An arginine on a helix of the SpoIIAA-like protein from Mariprofundus was the most distinctive residue of the target site, meeting the binder through a salt bridge, backbone hydrogen bonds and packing. The binder was a 64-residue minibinder. All structures and binding effects described here came from computation, not measurement.

Target sequence: MDFTATLDEENKRIVVKSKCILDLQVINSIRTEIVSHLEGREGWDVLVDHSESTLGDLRYPEMSNVAQETISKFVPLGVRRFALVVNVDDYGMGRMWELLTADKSSISTHAFKTVGQAIQYLDESE

Starting binder sequence: SIREEFERSVGELNRMIEAGASPEAVMDKIDRMLQAFAFNDEASDEELKALFRLYAKFEKVAAQ

Computed backbone of the complex, before any changes:
Amino acid sequence: MDFTATLDEENKRIVVKSKCILDLQVINSIRTEIVSHLEGREGWDVLVDHSESTLGDLRYPEMSNVAQETISKFVPLGVRRFALVVNVDDYGMGRMWELLTADKSSISTHAFKTVGQAIQYLDESE
Amino acid sequence: SIREEFERSVGELNRMIEAGASPEAVMDKIDRMLQAFAFNDEASDEELKALFRLYAKFEKVAAQ
Repeated sequence: MDFTATLDEENKRIVVKSKCILDLQVINSIRTEIVSHLEGREGWDVLVDHSESTLGDLRYPEMSNVAQETISKFVPLGVRRFALVVNVDDYGMGRMWELLTADKSSISTHAFKTVGQAIQYLDESE
Repeated sequence: SIREEFERSVGELNRMIEAGASPEAVMDKIDRMLQAFAFNDEASDEELKALFRLYAKFEKVAAQ
């Protein structure tokens, strides 16, 4: 199994943790899983933890497409915040993902090197 | 230094564009620059965003 998804009803967040070599197929599966869980759950947060994964052969064009598709699917669901945790060696792609998703109106996005930092971000008041 | 390498790469990119390189070649060069320079603090967020916008410009040209 490439990833797990857990609903945290108390904090209104879905937590996805992966352990694999990430490719577009896995990323698309994660997005589909999140969408299926968040229908009807407006205002929820998304935490995707890729700290034990690697980005494999993904390049900027693929990352740009992924960022765009994710925003298009999550905006209608009313997602509040999206925290992405990446392996330290892939942080540059995480930084690009963050910049590519910035200014997509309703969703706050941020990339982190650790789950602890991501949780702090998700727990912060507006 | 990494900053000097980034500035040299920007110069190479500008020369490619002036010489009329294909949109695909320009996009590939930008992709390689992003991959090389996003991991460090030597390229600012604004400089990376400028590369994103330039990529999108040539992507539109290539699609046409």

That arginine, Arg95, shared its helix with the target's hydrophobic Met96, Leu99 and Leu100, while Arg59 and Tyr60 formed another part of the site. The binder faced them with helix 2, helix 3 and the connecting loop. Each candidate carried one replacement in the template, meaning the best binder up to that point.

F52L replaced Phe52 in helix 3, which lay against the target's Tyr60, Met96, Leu99 and Leu100. Predicted binding was weaker than the template's. The candidate could not be placed reliably on the target, and leucine was probably too small to span this hydrophobic patch.

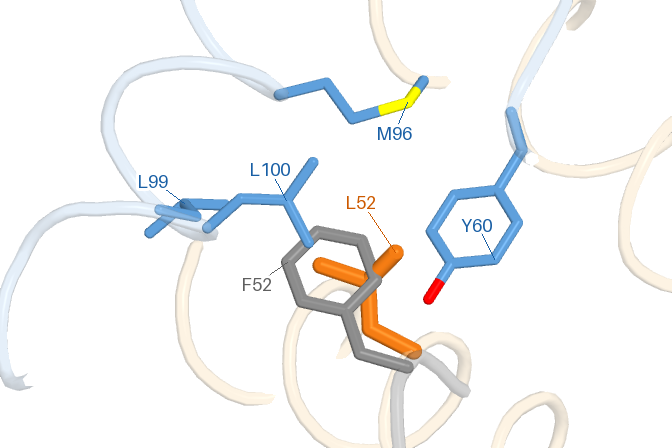
F52L is shown with the old side chain in gray, the new one in orange, and target residues Tyr60, Met96, Leu99 and Leu100 in blue. The close-ups each come from a single predicted structure, whose polar contacts are dashed; some don't hold up in repeat predictions, and the text doesn't count them.

E59A changed Glu59, a helix 3 residue without lasting target contact. Compared with the template, it produced looser modelled binding. No dependable pose emerged, and the contacts did not explain the loss.

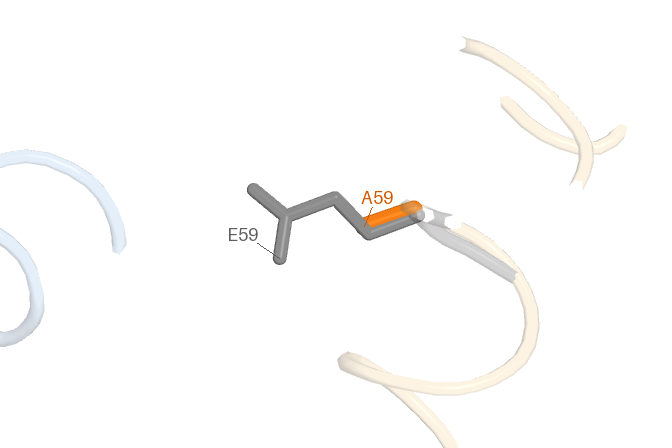
E59A is shown laid onto the template's pose, with no target residue close enough to draw.

M33I altered Met33 in helix 2, which also lacked a steady target partner. The predicted hold on the target was firmer, and this candidate became the template. Ile33 made no steady contact either, but the binder's Lys49 now rested on target Leu99, so the replacement may have adjusted how the helices sat together.

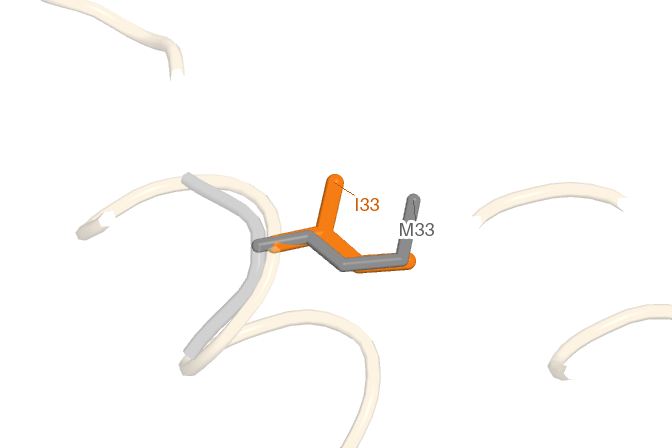
M33I is shown with no target residue in drawing range.

D45L replaced Asp45 in helix 3, which formed a salt bridge with target Arg95 and touched Leu99. The computed change in binding was a large decrease. No reliable pose was found, plausibly because an uncharged side chain left the arginine without its partner.

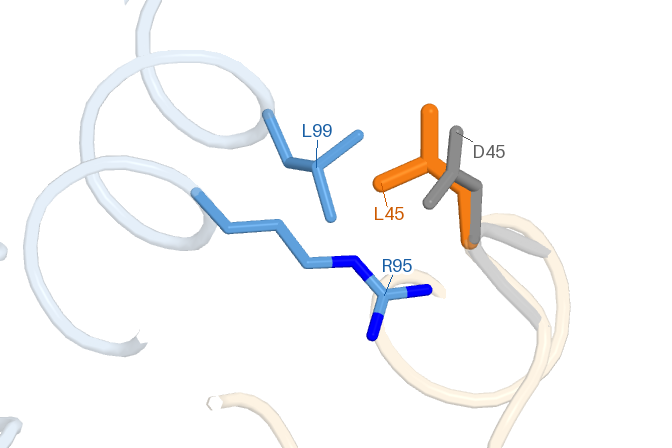
D45L is shown laid onto the template's pose, beside target Arg95 and Leu99.

Q35N shortened Gln35 in helix 2, which leaned on target Arg59. With this replacement, the binder was predicted to bind less strongly. Asn35 only grazed the target's Arg59, Tyr60, Met93 and Met96, and binder Lys49 lost its contact with target Leu99. The shorter side chain probably lacked the reach to pack against Arg59.

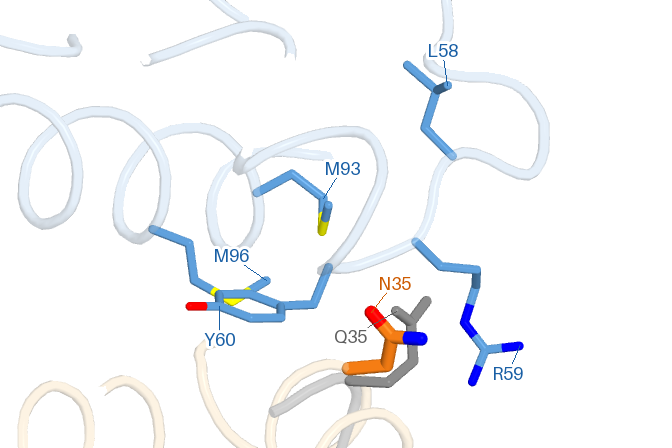
Q35N is shown with target Leu58, Arg59, Tyr60, Met93 and Met96.

A43V enlarged Ala43, a loop residue with a backbone hydrogen bond to target Arg95. Modelled binding was far stronger than the template's, and the replacement was carried forward with M33I. Val43 kept the same bond and added no contact. One possible explanation was that its branched side chain steadied the loop.

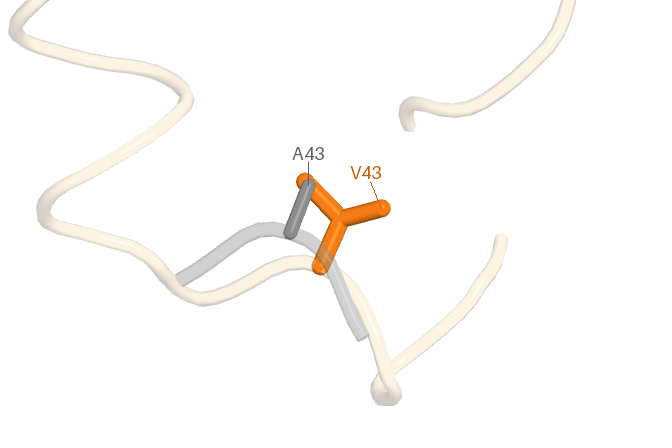
A43V is shown without target residues, none being near enough to draw.

F39Q exchanged the loop's Phe39, which in this template only brushed target Gly92. It produced much tighter predicted binding and joined the template. Gln39 made only glancing contact with target Tyr91 and Gly92, so contacts did not account for the gain. A flexible polar side chain may have suited this lightly engaged position better than an aromatic ring.

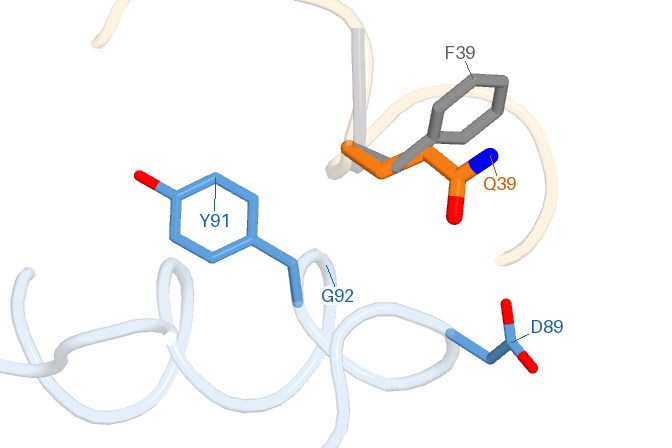
F39Q is shown with target Asp89, Tyr91 and Gly92.

R32V removed the charge of Arg32 in helix 2, which skimmed target Arg59. The computed hold was about as firm as that of the template, which was retained. Val32 touched Arg59 just as lightly, suggesting that this position contributed little.

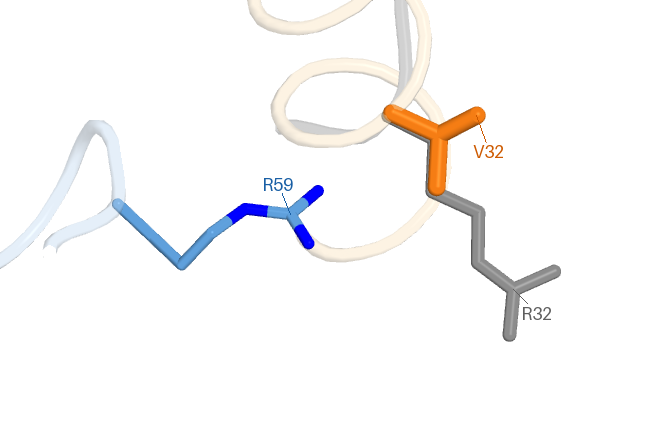
R32V is shown beside target Arg59.

D45V put valine in place of Asp45, the binder's salt-bridge partner for target Arg95 and a neighbor of Leu99. The predicted effect was a steep fall in binding. The binding pose was uncertain, as it had been with leucine, and hydrophobic packing apparently could not substitute for the charge pair.

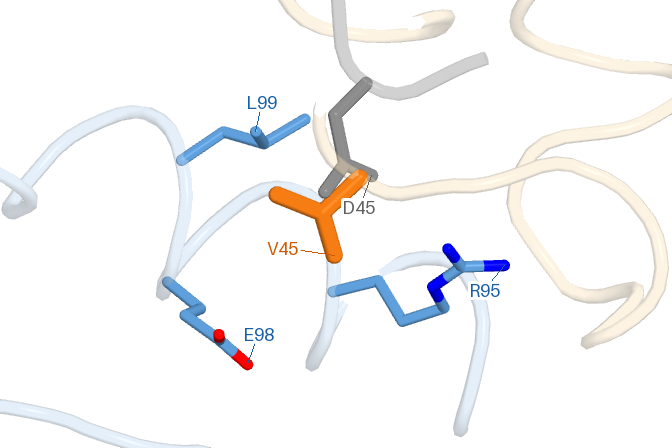
D45V is shown with target Arg95, Glu98 and Leu99.

F52V removed the Phe52 ring that covered the target's Tyr60, Met96, Leu99 and Leu100. Bearing valine there, the binder was expected to bind far less strongly. Val52 reached only Tyr60, and new hydrogen bonds from binder Gln39 to the backbone of target Val88 and Asp89 did not compensate. Together with F52L, this suggested that the patch needed a large side chain.

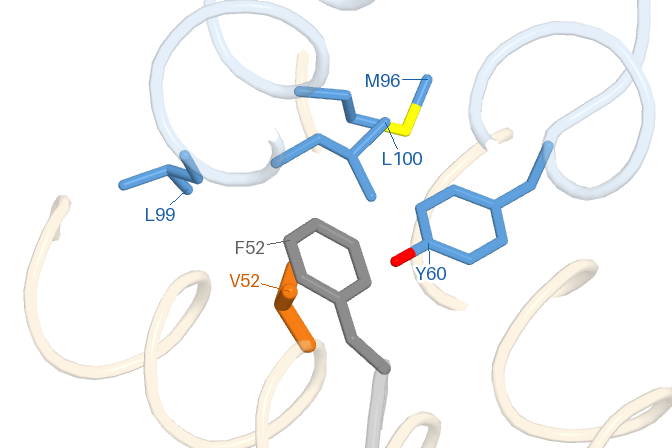
F52V is shown with target Tyr60, Met96, Leu99 and Leu100.

A38Y enlarged the loop's Ala38, which sat against target Gly92 and Met96 and made a backbone hydrogen bond to Arg95. Computed binding was far weaker than the template's. Tyr38 kept those contacts and added target Met93, while binder Gln39 settled against Gly92, but binder Gln35 lost a hydrogen bond that it made to target Arg59 in the template. The ring probably crowded a close fit and shifted the binder.

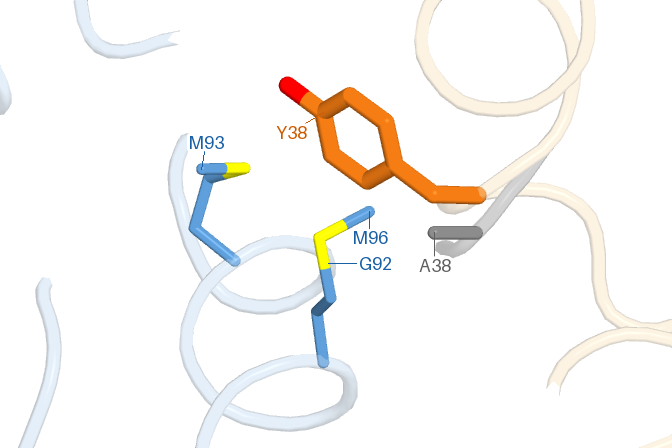
A38Y is shown with target Gly92, Met93 and Met96.

S44Y placed a ring at Ser44, a loop residue in marginal contact with target Arg95. It produced roughly equivalent predicted binding and was not kept. Tyr44 also scarcely met Arg95, so its bulk probably lay outside the interface.

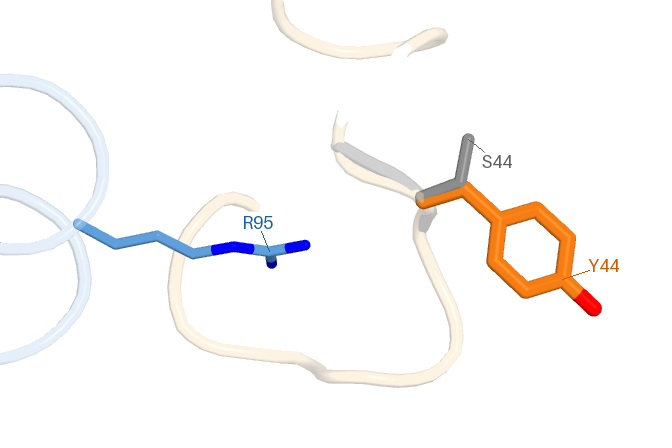
S44Y is shown beside target Arg95.

Q39Y replaced the loop's Gln39, which lightly touched target Tyr91 and Gly92. Judged against the template, the modelled hold was looser. Tyr39 made the same faint contacts, which left the loss unexplained, although both aromatic residues at this position had now ranked below glutamine.

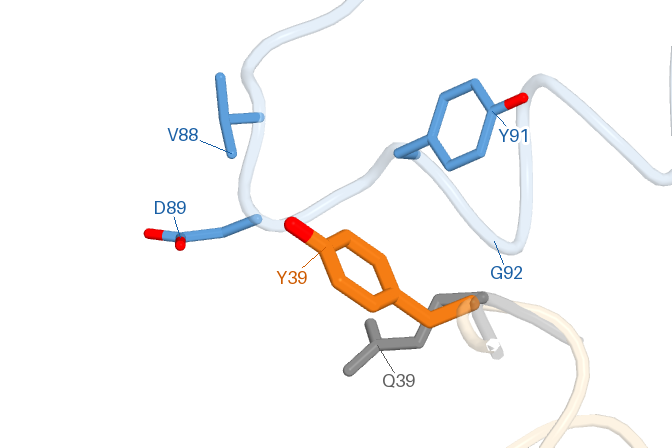
Q39Y is shown with target Val88, Asp89, Tyr91 and Gly92.

S44D introduced a negative charge at Ser44, at the fringe of target Arg95. Essentially no change in binding was predicted, and the template stood. Asp44 still only grazed the arginine, suggesting that a nearby acid added little unless positioned to pair with it.

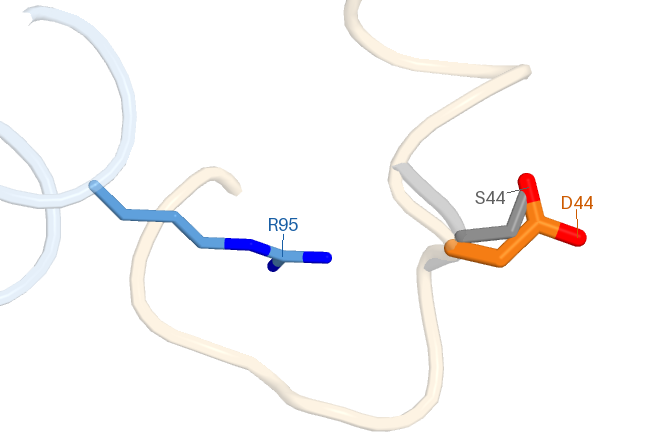
S44D is shown beside target Arg95.

L48V shortened Leu48 in helix 3, which pressed against target Arg95 and Leu99. With valine there, the binder was computed to bind much less strongly. No trustworthy pose was obtained. Valine likely fell short of these residues, and its lower helix propensity may have added to the cost.

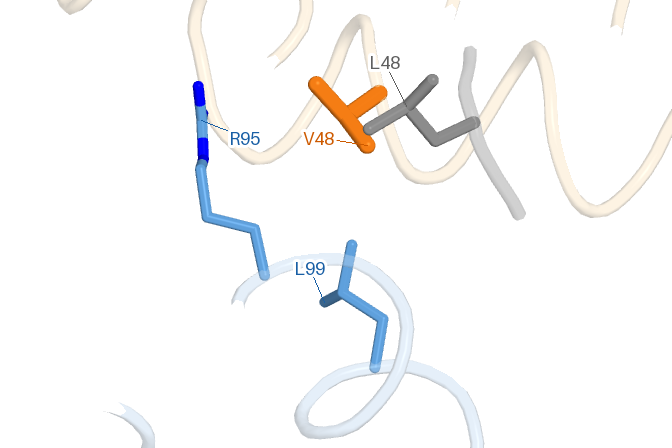
L48V is shown with target Arg95 and Leu99.

Q35Y replaced Gln35 in helix 2, which both lay against target Arg59 and hydrogen-bonded to it. Predicted binding was on par with the template's, so glutamine stayed. Tyr35 lost the hydrogen bond but kept the packing and reached target Met93, perhaps an even trade. Unlike asparagine, it was apparently long enough for the position.

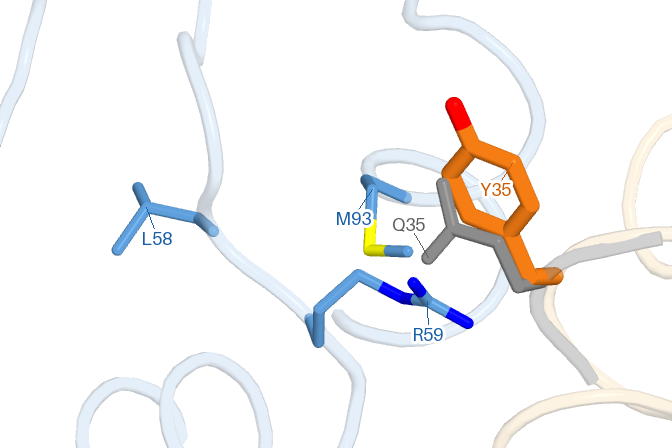
Q35Y is shown with target Leu58, Arg59 and Met93.

A38V added two methyl groups to Ala38, the loop residue that touched target Gly92 and Met96 and had a backbone hydrogen bond to Arg95. It produced far looser modelled binding than the template. Val38 kept these contacts, and binder Gln39 gained hydrogen bonds to the backbone of target Val88 and Gly92, but binder Leu34 came away from target Met96. As with tyrosine, added bulk seemed to displace contacts on helix 2.

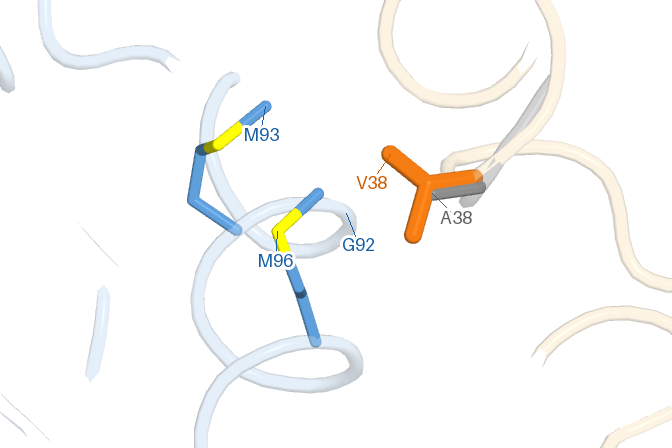
A38V is shown with target Gly92, Met93 and Met96.

The best design overall was M33I/F39Q/A43V. It was predicted to bind far more strongly than the starting binder, and its interface was modelled with confidence.

Its sequence: SIREEFERSVGELNRMIEAGASPEAVMDKIDRILQAFAQNDEVSDEELKALFRLYAKFEKVAAQ

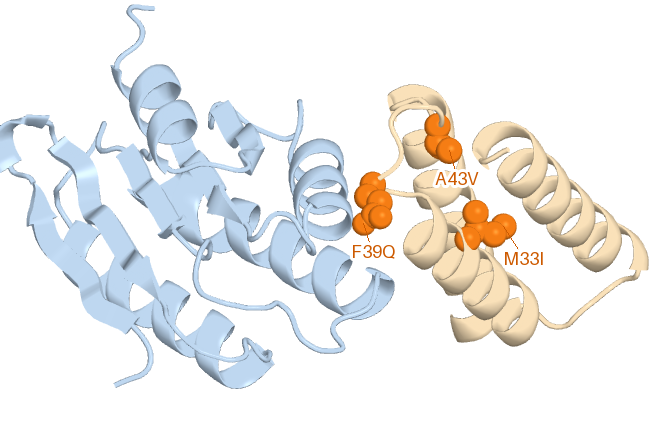
The whole complex is shown with the target in pale blue, the binder in pale orange and the M33I/F39Q/A43V side chains as orange spheres.

Taken together, the predictions favored a binder that surrounded target Arg95 with an acid at position 45, leucine at 48 and backbone hydrogen bonds from loop positions 38, 40 and 43. They also favored a large aromatic residue at 52 across the target's Tyr60, Met96, Leu99 and Leu100. Target Arg59 was best met by a side chain at 35 long enough to pack against it, such as glutamine or tyrosine. The binder's Asp31 formed a salt bridge with Arg59, and its Leu34 and Tyr55 lay against target Tyr60, but these three were not varied.

Elsewhere in the binder, the predictions preferred alanine at 38, glutamine over an aromatic residue at 39, and the branched Ile33 and Val43, whose benefits appeared to be indirect. Positions 32 and 44 tolerated the replacements tried. The changes to avoid, by these predictions, were added bulk at 38, a hydrophobic residue at 45, smaller side chains at 35, 48 or 52, and alanine in place of Glu59.